Student: The target is tRNA (guanine(10)-N(2))-dimethyltransferase from Thermoplasmata, possibly just one domain of it: MQILFELSKEHPTLPIAEIRACLKLYGNFEEIYHNGVFIAKGSVNLNKIAERLAMSFSINEVIGRDEEEFLKNLKLEGTFKIEDGNMEFRRKLGKKIIKKTNAKVDLKNPDVVIRVIENFFCKEIKKINRKQYEERRPSKRPFSMPTTMHPRLARVLVNLSQIKEKQVLLDPFCGTGGILIEAGLIKAKIIGIEIKEELVKACKKNLKFYGIEEYKIYNADMRKMDLEADAIVTDFPYGRASHLSDKMEKLYREAFEKIASWLKRGKKAVIGLPSLKFIDTLEEHFIIEQIHPVRVHKSLTRFFYVCSKP

The starting design is a 72-residue minibinder: MTKEERRAKAVRALLREYADNLDKLAKKYPPSSPKYKDQAKAHRITFVFNVMEVLGDDASDEVRAFLESLMR

Predicted complex (target, then binder):
């Protein structure tokens, strides 16, 4: 069975990277195609993958690469709905499906939803519940800051870290807890470090608001902590858009060394930085596997590095 | 300097920065390598984001579509 992931197209690289990360977490797969959609074949837990994904719309079974192949291969009983295309297309395709099968149309409660995505004719397996991320946006929390990342981005970063349920995820610059919320909701154990006491209090309030009861949030300078984690996911403190102070650059270098000390071989750190100039410095401590530039608002780009401990 | 001249100067500077970054990258990794390709794509995406910022709302739909195609 070929499984098609419908990409949100909201970022050029993150949707595919997230799908690969989730597939690796929950099974074995072979990558078939990734132009406009992502197609894989393998033995994977689609329910778990659907619960983790943020930058995909749906998970589908490919039936045909064109209408002719689709109708030839289609096995369908009960009721169906065609969700894609204009009214005329849906009506014509629906008639052909009825003629080929014993199925009936049901627009309200279909047994099967037919999808046509980038010319692939599919049966829908799962819709991704993306509404949950909007319901958790920063404005809905007890405390938020103007620069707090969107929950979809936070969830993608958590997924890229390869963290599993009950493993420890650490955010050493946790702020008000946006990344920790998403990690806690997928049942990771969470540790946060934040130097500003008011943000530590805000973080704890936000975590409790989402029912996350098991956490450790330290009011500390991360450079003075000795910890162990299964993954690190963090967005470093913001400097000025075009220039970092010498003190900020020193903080970054010391933080890379400290983060590396918290990870065992093969574990991942997903690190947000203000530029690409840190590649060489990161490579003193990590293997860089991926870099995702993200425009977080009009004049600000963050660079998320997916790194592993050598 | 006119608005158009300031934009042209800014885009030219971004092109030079992008070219310089690719030259440095090629000295570090073979261009056929996965690391080169991934990091080159990151530089290309960054370049496109910066050009779109310089052009602002004045960029035509055609220009935007072309720039977005470069990020693939």
């Amino acid at each position: 069975m070929q499984i098609l992931f419908e990409l949100s197209k909201e970022h050029p690289t993150l949707p595919i990277a997230e799908i690969r990360a989730c597939l690796k977490l929950y099974g074995n797969f072979e990558e078939i195609y990734h132009n406009g959609v992502f197609i894989a074949k393998g033995s994977v837990n689609l329910n778990k993958i659907a619960e983790r994904l943020a930058m995909s719309f749906s998970i589908n079974e490919v039936i045909g690469r064109d209408e002719e192949e689709f109708l030839k291969n289609l096995k369908l009983e009960g009721t169906f709905k065609i969700e894609d295309g204009n009214m005329e297309f849906r009506r014509k395709l629906g008639k052909k499906i009825i003629k080929k099968t014993n199925a009936k149309v049901d627009l309200k409660n279909p047994d099967v939803v037919i999808r046509v995505i980038e010319n692939f004719f599919c049966k829908e397996i799962k819709k991704i519940n993306r509404k949950q991320y909007e319901e958790r946006r920063p404005s809905k929390r007890p405390f938020s800051m103007p620069t707090t990342m969107h929950p979809r981005l936070a969830r993608v970063l958590v997924n890229l870290s390869q963290i599993k349920e009950k493993q420890v995820l650490l955010d050493p610059f946790c702020g008000t807890g946006g990344i920790l919320i998403e990690a806690g909701l997928i049942k990771a154990k969470i540790i946060g470090i934040e130097i500003k006491e008011e943000l530590v209090k805000a973080c704890k309030k936000n975590l409790k608001f989402y029912g996350i009861e098991e956490y450790k949030i330290y009011n500390a300078d991360m450079r003075k902590m000795d910890l162990e984690a299964d993954a690190i996911v963090t967005d470093f403190p913001y400097g000025r858009a075009s220039h970092l102070s010498d003190k900020m650059e020193k903080l970054y270098r010391e933080a890379f060394e400290k983060i590396a000390s918290w990870l065992k071989r093969g574990k991942k750190a997903v690190i947000g930085l203000p530029s690409l100039k840190f590649i060489d410095t990161l490579e003193e401590h990590f293997i860089i596997e991926q870099i995702h530039p993200v425009r977080v608002h009009k004049s600000l780009t963050r660079f998320f590095y997916v790194c592993s401990k050598p | 300097m006119t608005k158009e001249e300031r934009r042209a100067k800014a885009v030219r500077a971004l092109l030079r920065e992008y070219a310089d970054n690719l030259d440095k990258l090629a000295k570090k990794y073979p261009p056929s390598s996965p690391k080169y390709k991934d990091q080159a794509k990151a530089h290309r995406i960054t370049f496109v984001f910066n050009v779109m910022e310089v052009l602002g709302d004045d960029a035509s739909d055609e220009v935007r579509a072309f720039l977005e195609s470069l990020m693939r």

Where do they meet?

Tutor: The binder's second helix lies along the target's strand residues Ile288 to Arg295, flanked by Pro12, Leu276 and Ile279. The binder's first helix and the following loop reach the target's acidic Asp280 and Glu283. All structures and outcomes here are computed predictions, untested by experiment.

Student: What does Arg72 to Tyr do, at the binder's tail?

Tutor: It is predicted to be helpful, and this variant becomes the current lead. Arginine has no lasting contact, whereas tyrosine rests against the target's Pro12. Aromatic rings pair well with proline, which may explain the gain.

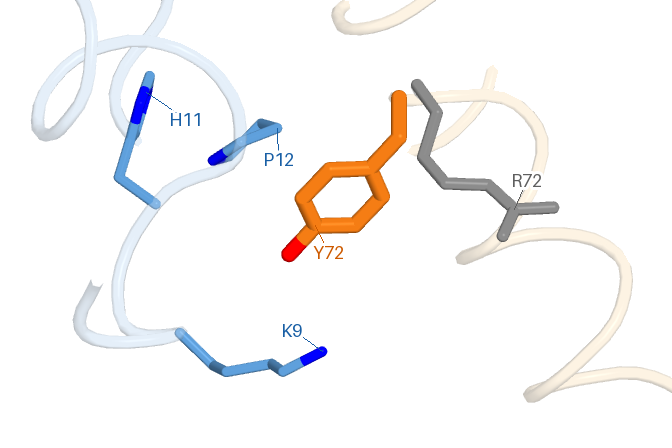
Arg72 to Tyr near the target's His11 and Pro12, with the old side chain gray, the new one orange and target residues blue. Each close-up shows one of several predicted models, with close polar atoms joined by dashes; the description keeps to bonds found in a majority of the models.

Student: And Lys28 to Val, in the first helix?

Tutor: This step is predicted to be very harmful, so lysine stays. It forms salt bridges with the target's Asp280 and Glu283, which a short, uncharged valine cannot make. The variant has no reliable placement on the target, so blaming the lost charge is an inference.

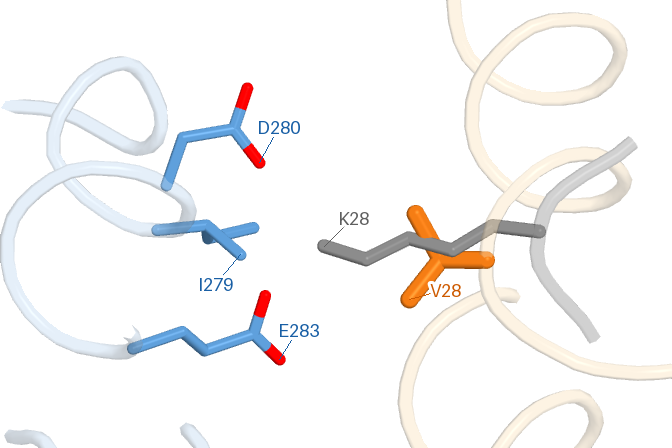
Lys28 to Val, overlaid on the earlier pose, near the target's Asp280 and Glu283.

Student: What about Phe49 to Tyr, in the second helix?

Tutor: Predicted to be helpful, it joins the current lead. The ring keeps its contacts with the target's Pro293, Val294, Arg295 and Thr301, and the backbone hydrogen bond to Arg295 persists. The likely benefit is a new hydrogen bond to the backbone of Pro293, a natural role for the added hydroxyl.

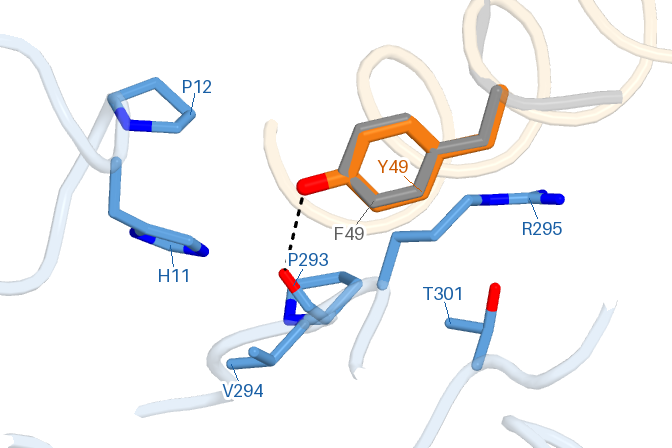
Phe49 to Tyr beside the target's Pro293, Val294, Arg295 and Thr301.

Student: How does Asp38 to Met fare, earlier in that helix?

Tutor: It is predicted to be helpful and is carried forward. Aspartate touches the target's Gln290 and hydrogen bonds to the backbone of Ile291. Methionine gives up that bond but stretches across Ile288, Glu289 and Gln290, while the binder's Ala42 gains contact with the target's Leu276. Broader packing seems to repay the loss.

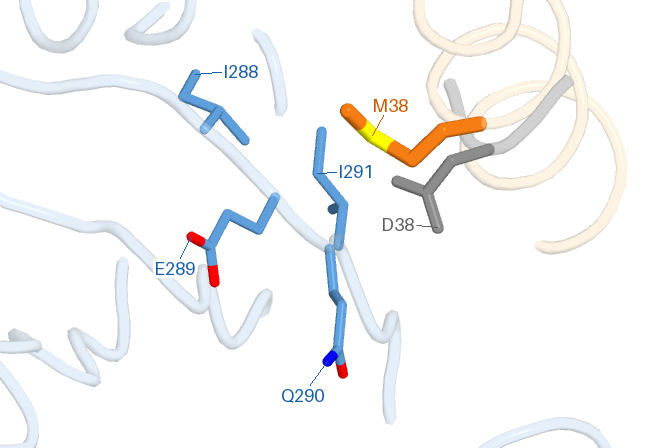
Asp38 to Met beside target residues Ile288 through Ile291.

Student: Then Met38 to Leu?

Tutor: The prediction is harmless, with no real change, so methionine remains. Leucine touches the target's Ile291 instead of Glu289 and keeps Ile288 and Gln290. Several contacts shift elsewhere, but either nonpolar chain appears to suit this stretch.

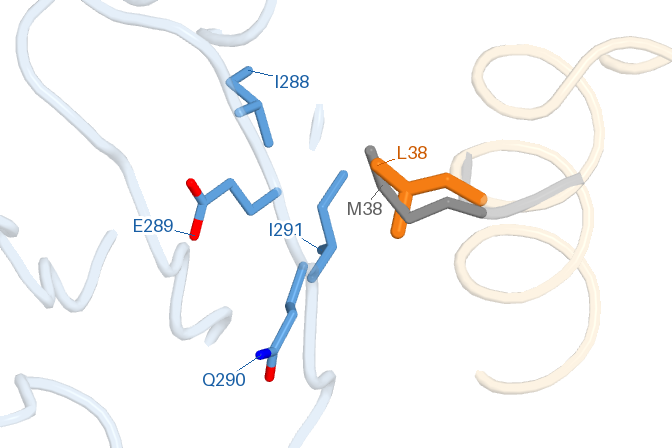
Met38 to Leu beside target residues Ile288 through Ile291.

Student: What happens with Ile45 to Phe, midway along the second helix?

Tutor: That substitution is predicted to be very harmful and is dropped. Phenylalanine still touches the target's Pro12 and Pro293 and adds Thr13, but the binder's Lys41 loses Thr13 and its Ala42 loses Pro293. The larger ring may push its neighbors off the surface.

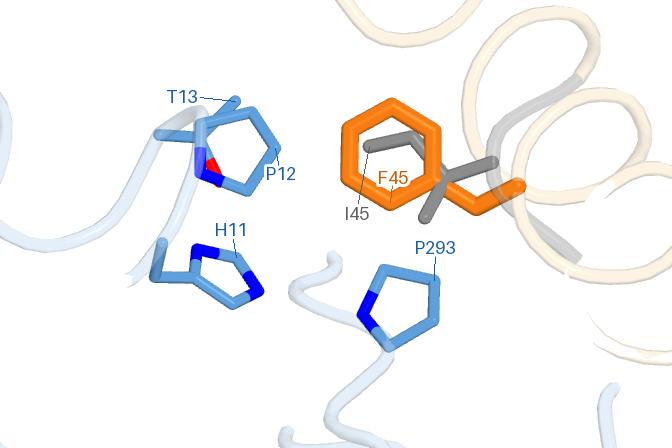
Ile45 to Phe among the target's Pro12, Thr13 and Pro293.

Student: Back at the tail, Tyr72 to Ala?

Tutor: It is predicted to be harmful, so tyrosine stays. Alanine loses the contact with the target's Pro12, which suggests that this position needs enough size to reach it.

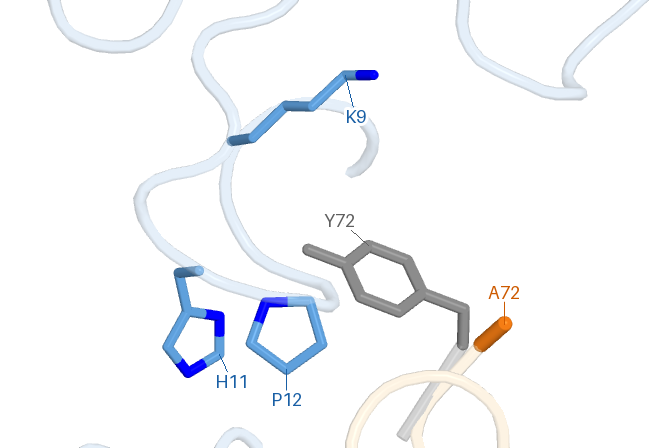
Tyr72 to Ala near the target's His11 and Pro12.

Student: And Tyr29 to Lys, in the loop after the first helix?

Tutor: This is predicted to be harmless, leaving the current lead unchanged. A hydrogen bond to the target's Glu283 becomes a salt bridge, but the binder's Lys28 loses its own bridge to that residue. The changes may cancel.

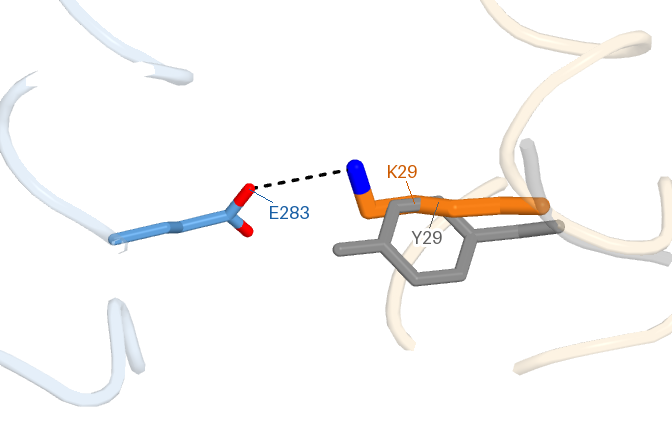
Tyr29 to Lys beside the target's Glu283.

Student: What about Gln39 to Ile, in the second helix?

Tutor: The step is predicted to be helpful and enters the current lead. Both residues lie against the target's Ile279, but isoleucine is plausibly the better partner for that nonpolar side chain. The binder's Lys35 also replaces Lys28 in bridging to the target's Glu283, so the benefit may be partly indirect.

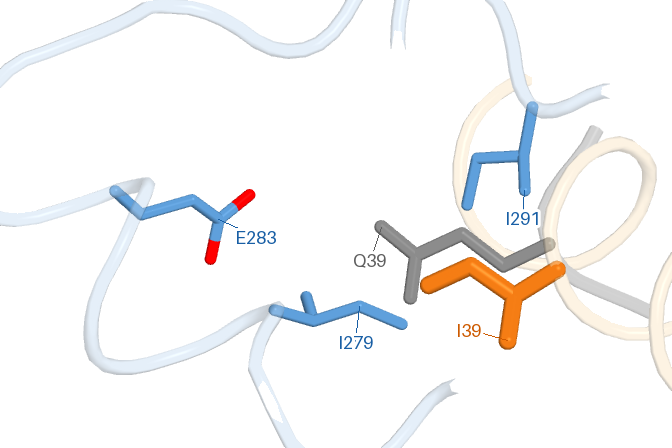
Gln39 to Ile near the target's Ile279, Glu283 and Ile291.

Student: How does Ile45 to Ala compare with that lead?

Tutor: It is predicted to be very harmful, and isoleucine is retained. Isoleucine spans the target's Pro12 and Pro293, while alanine reaches only Pro293, probably leaving a gap. Together with the phenylalanine result, this points to a narrow size preference.

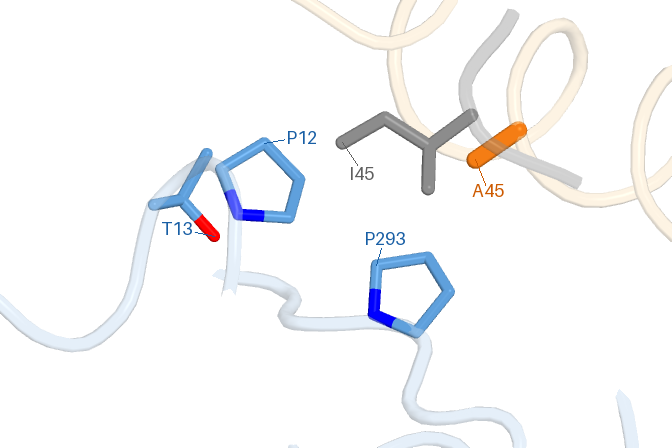
Ile45 to Ala among the target's Pro12, Thr13 and Pro293.

Student: And Ala42 to Leu, one helical turn away?

Tutor: Leucine is predicted to be very harmful there and is not kept. Alanine nestles against the target's Leu276, Ile291 and Pro293, whereas the variant cannot be placed with confidence. There may simply be no room for more than a methyl group.

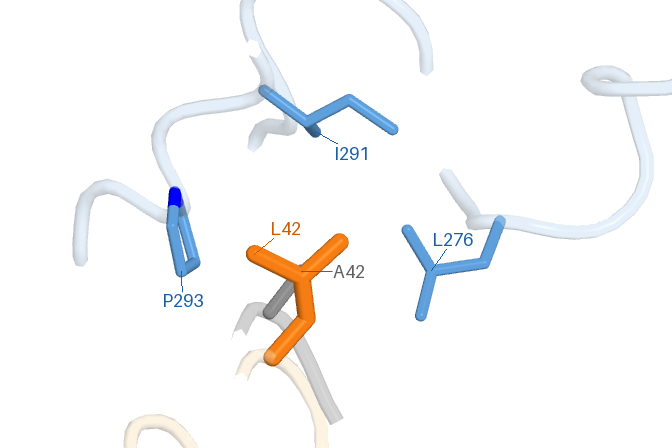
Ala42 to Leu near the target's Leu276, Ile291 and Pro293.

Student: What does Met38 to Tyr do?

Tutor: It is predicted to be harmful, so methionine stays. In the current lead, methionine covers the target's Ile288 through Ile291. Tyrosine adds a hydrogen bond to the backbone of Ile288 but loses Gln290, perhaps because a rigid ring follows the strand less closely.

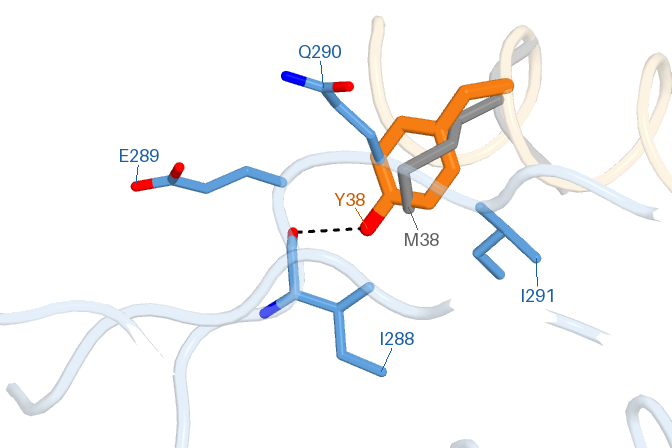
Met38 to Tyr beside target residues Ile288 through Ile291.

Student: And Tyr29 to Phe?

Tutor: Predicted to be harmless but no improvement, it is not adopted. Without the hydroxyl, the hydrogen bond to the target's Glu283 disappears and no stable contact replaces it. That bond apparently contributes little.

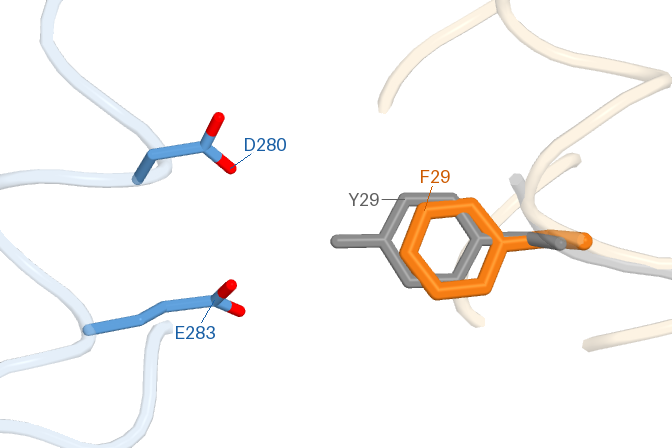
Tyr29 to Phe near the target's Asp280 and Glu283.

Student: How about Met38 to Lys?

Tutor: This substitution is predicted to be harmful, and the current lead stands. Lysine hydrogen bonds to the target's backbone at Ile288 and Glu289, but of methionine's packing partners it keeps only Glu289. Covering the strand again seems worth more than polar bonds to it.

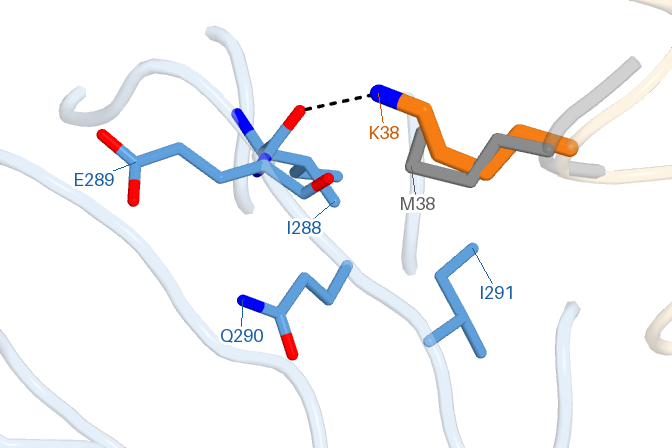
Met38 to Lys beside target residues Ile288 through Ile291.

Student: What happens with Ala42 to Met?

Tutor: It is predicted to be very harmful, so alanine remains. Methionine touches the same target residues, Leu276, Ile291 and Pro293, but the binder's Met38 loses the target's Ile288 and Glu289. Extra bulk probably props the helix away from the strand, which would also fit the leucine result.

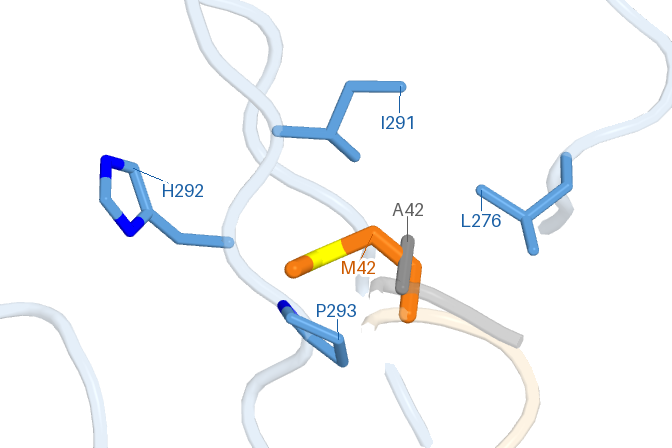
Ala42 to Met near the target's Leu276, Ile291 and Pro293.

Student: And Glu53 to Asp, farther along the second helix?

Tutor: The step is predicted to be harmless, about level with the current lead, which keeps glutamate. Both acids form a salt bridge with the target's Arg295. Aspartate adds a hydrogen bond to the target's Ser299 backbone without evident benefit.

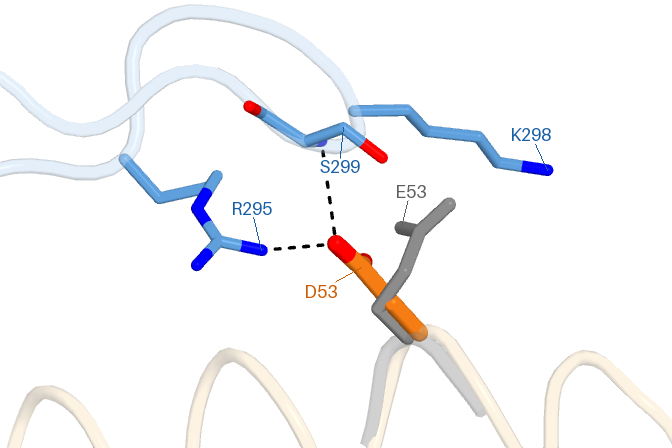
Glu53 to Asp near the target's Arg295, Lys298 and Ser299.

Student: What about Tyr72 to Leu?

Tutor: It is predicted to be harmless, making little difference, and tyrosine stays. Leucine only grazes the target's Pro12, so the contacts do not fully explain why it matches tyrosine when alanine does not.

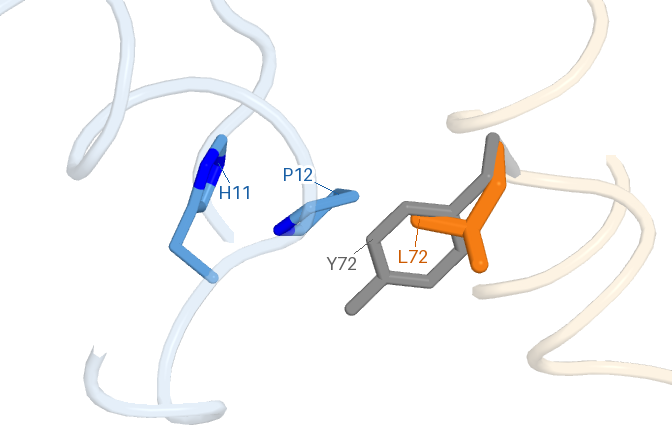
Tyr72 to Leu near the target's His11 and Pro12.

Student: Which design comes out best overall?

Tutor: The one combining Arg72 to Tyr, Phe49 to Tyr, Asp38 to Met and Gln39 to Ile. It is predicted to be far better than the start, with a confidently modelled interface. Its sequence is: MTKEERRAKAVRALLREYADNLDKLAKKYPPSSPKYKMIAKAHRITFVYNVMEVLGDDASDEVRAFLESLMY

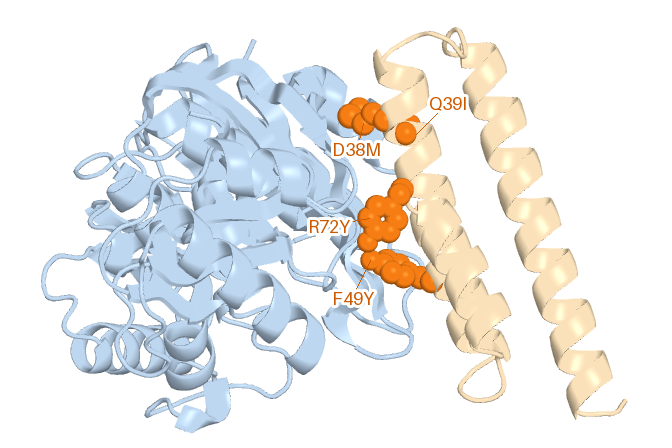
The whole final complex, with the target pale blue, the binder pale orange and side chains that differ from the start as orange spheres.

Student: So what does this target want from a binder?

Tutor: The predictions favor a closely seated second helix, with tiny Ala42 against the target's Leu276, Ile291 and Pro293, and medium-sized Ile45 between its Pro12 and Pro293. Around these, they favor methionine or leucine at binder position 38, isoleucine at 39, and tyrosine at 49, which in the final design hydrogen bonds to the target's His11 and Pro293 backbone.

At the edges, they favor Lys28 facing the target's Asp280, and tyrosine or leucine at binder position 72 near the target's Pro12. Either acid serves at 53, and 29 is tolerant. They argue against enlarging 42, making 45 much larger or smaller, replacing Lys28 with valine, trimming 72 to alanine, or trading packing at 38 for hydrogen bonds.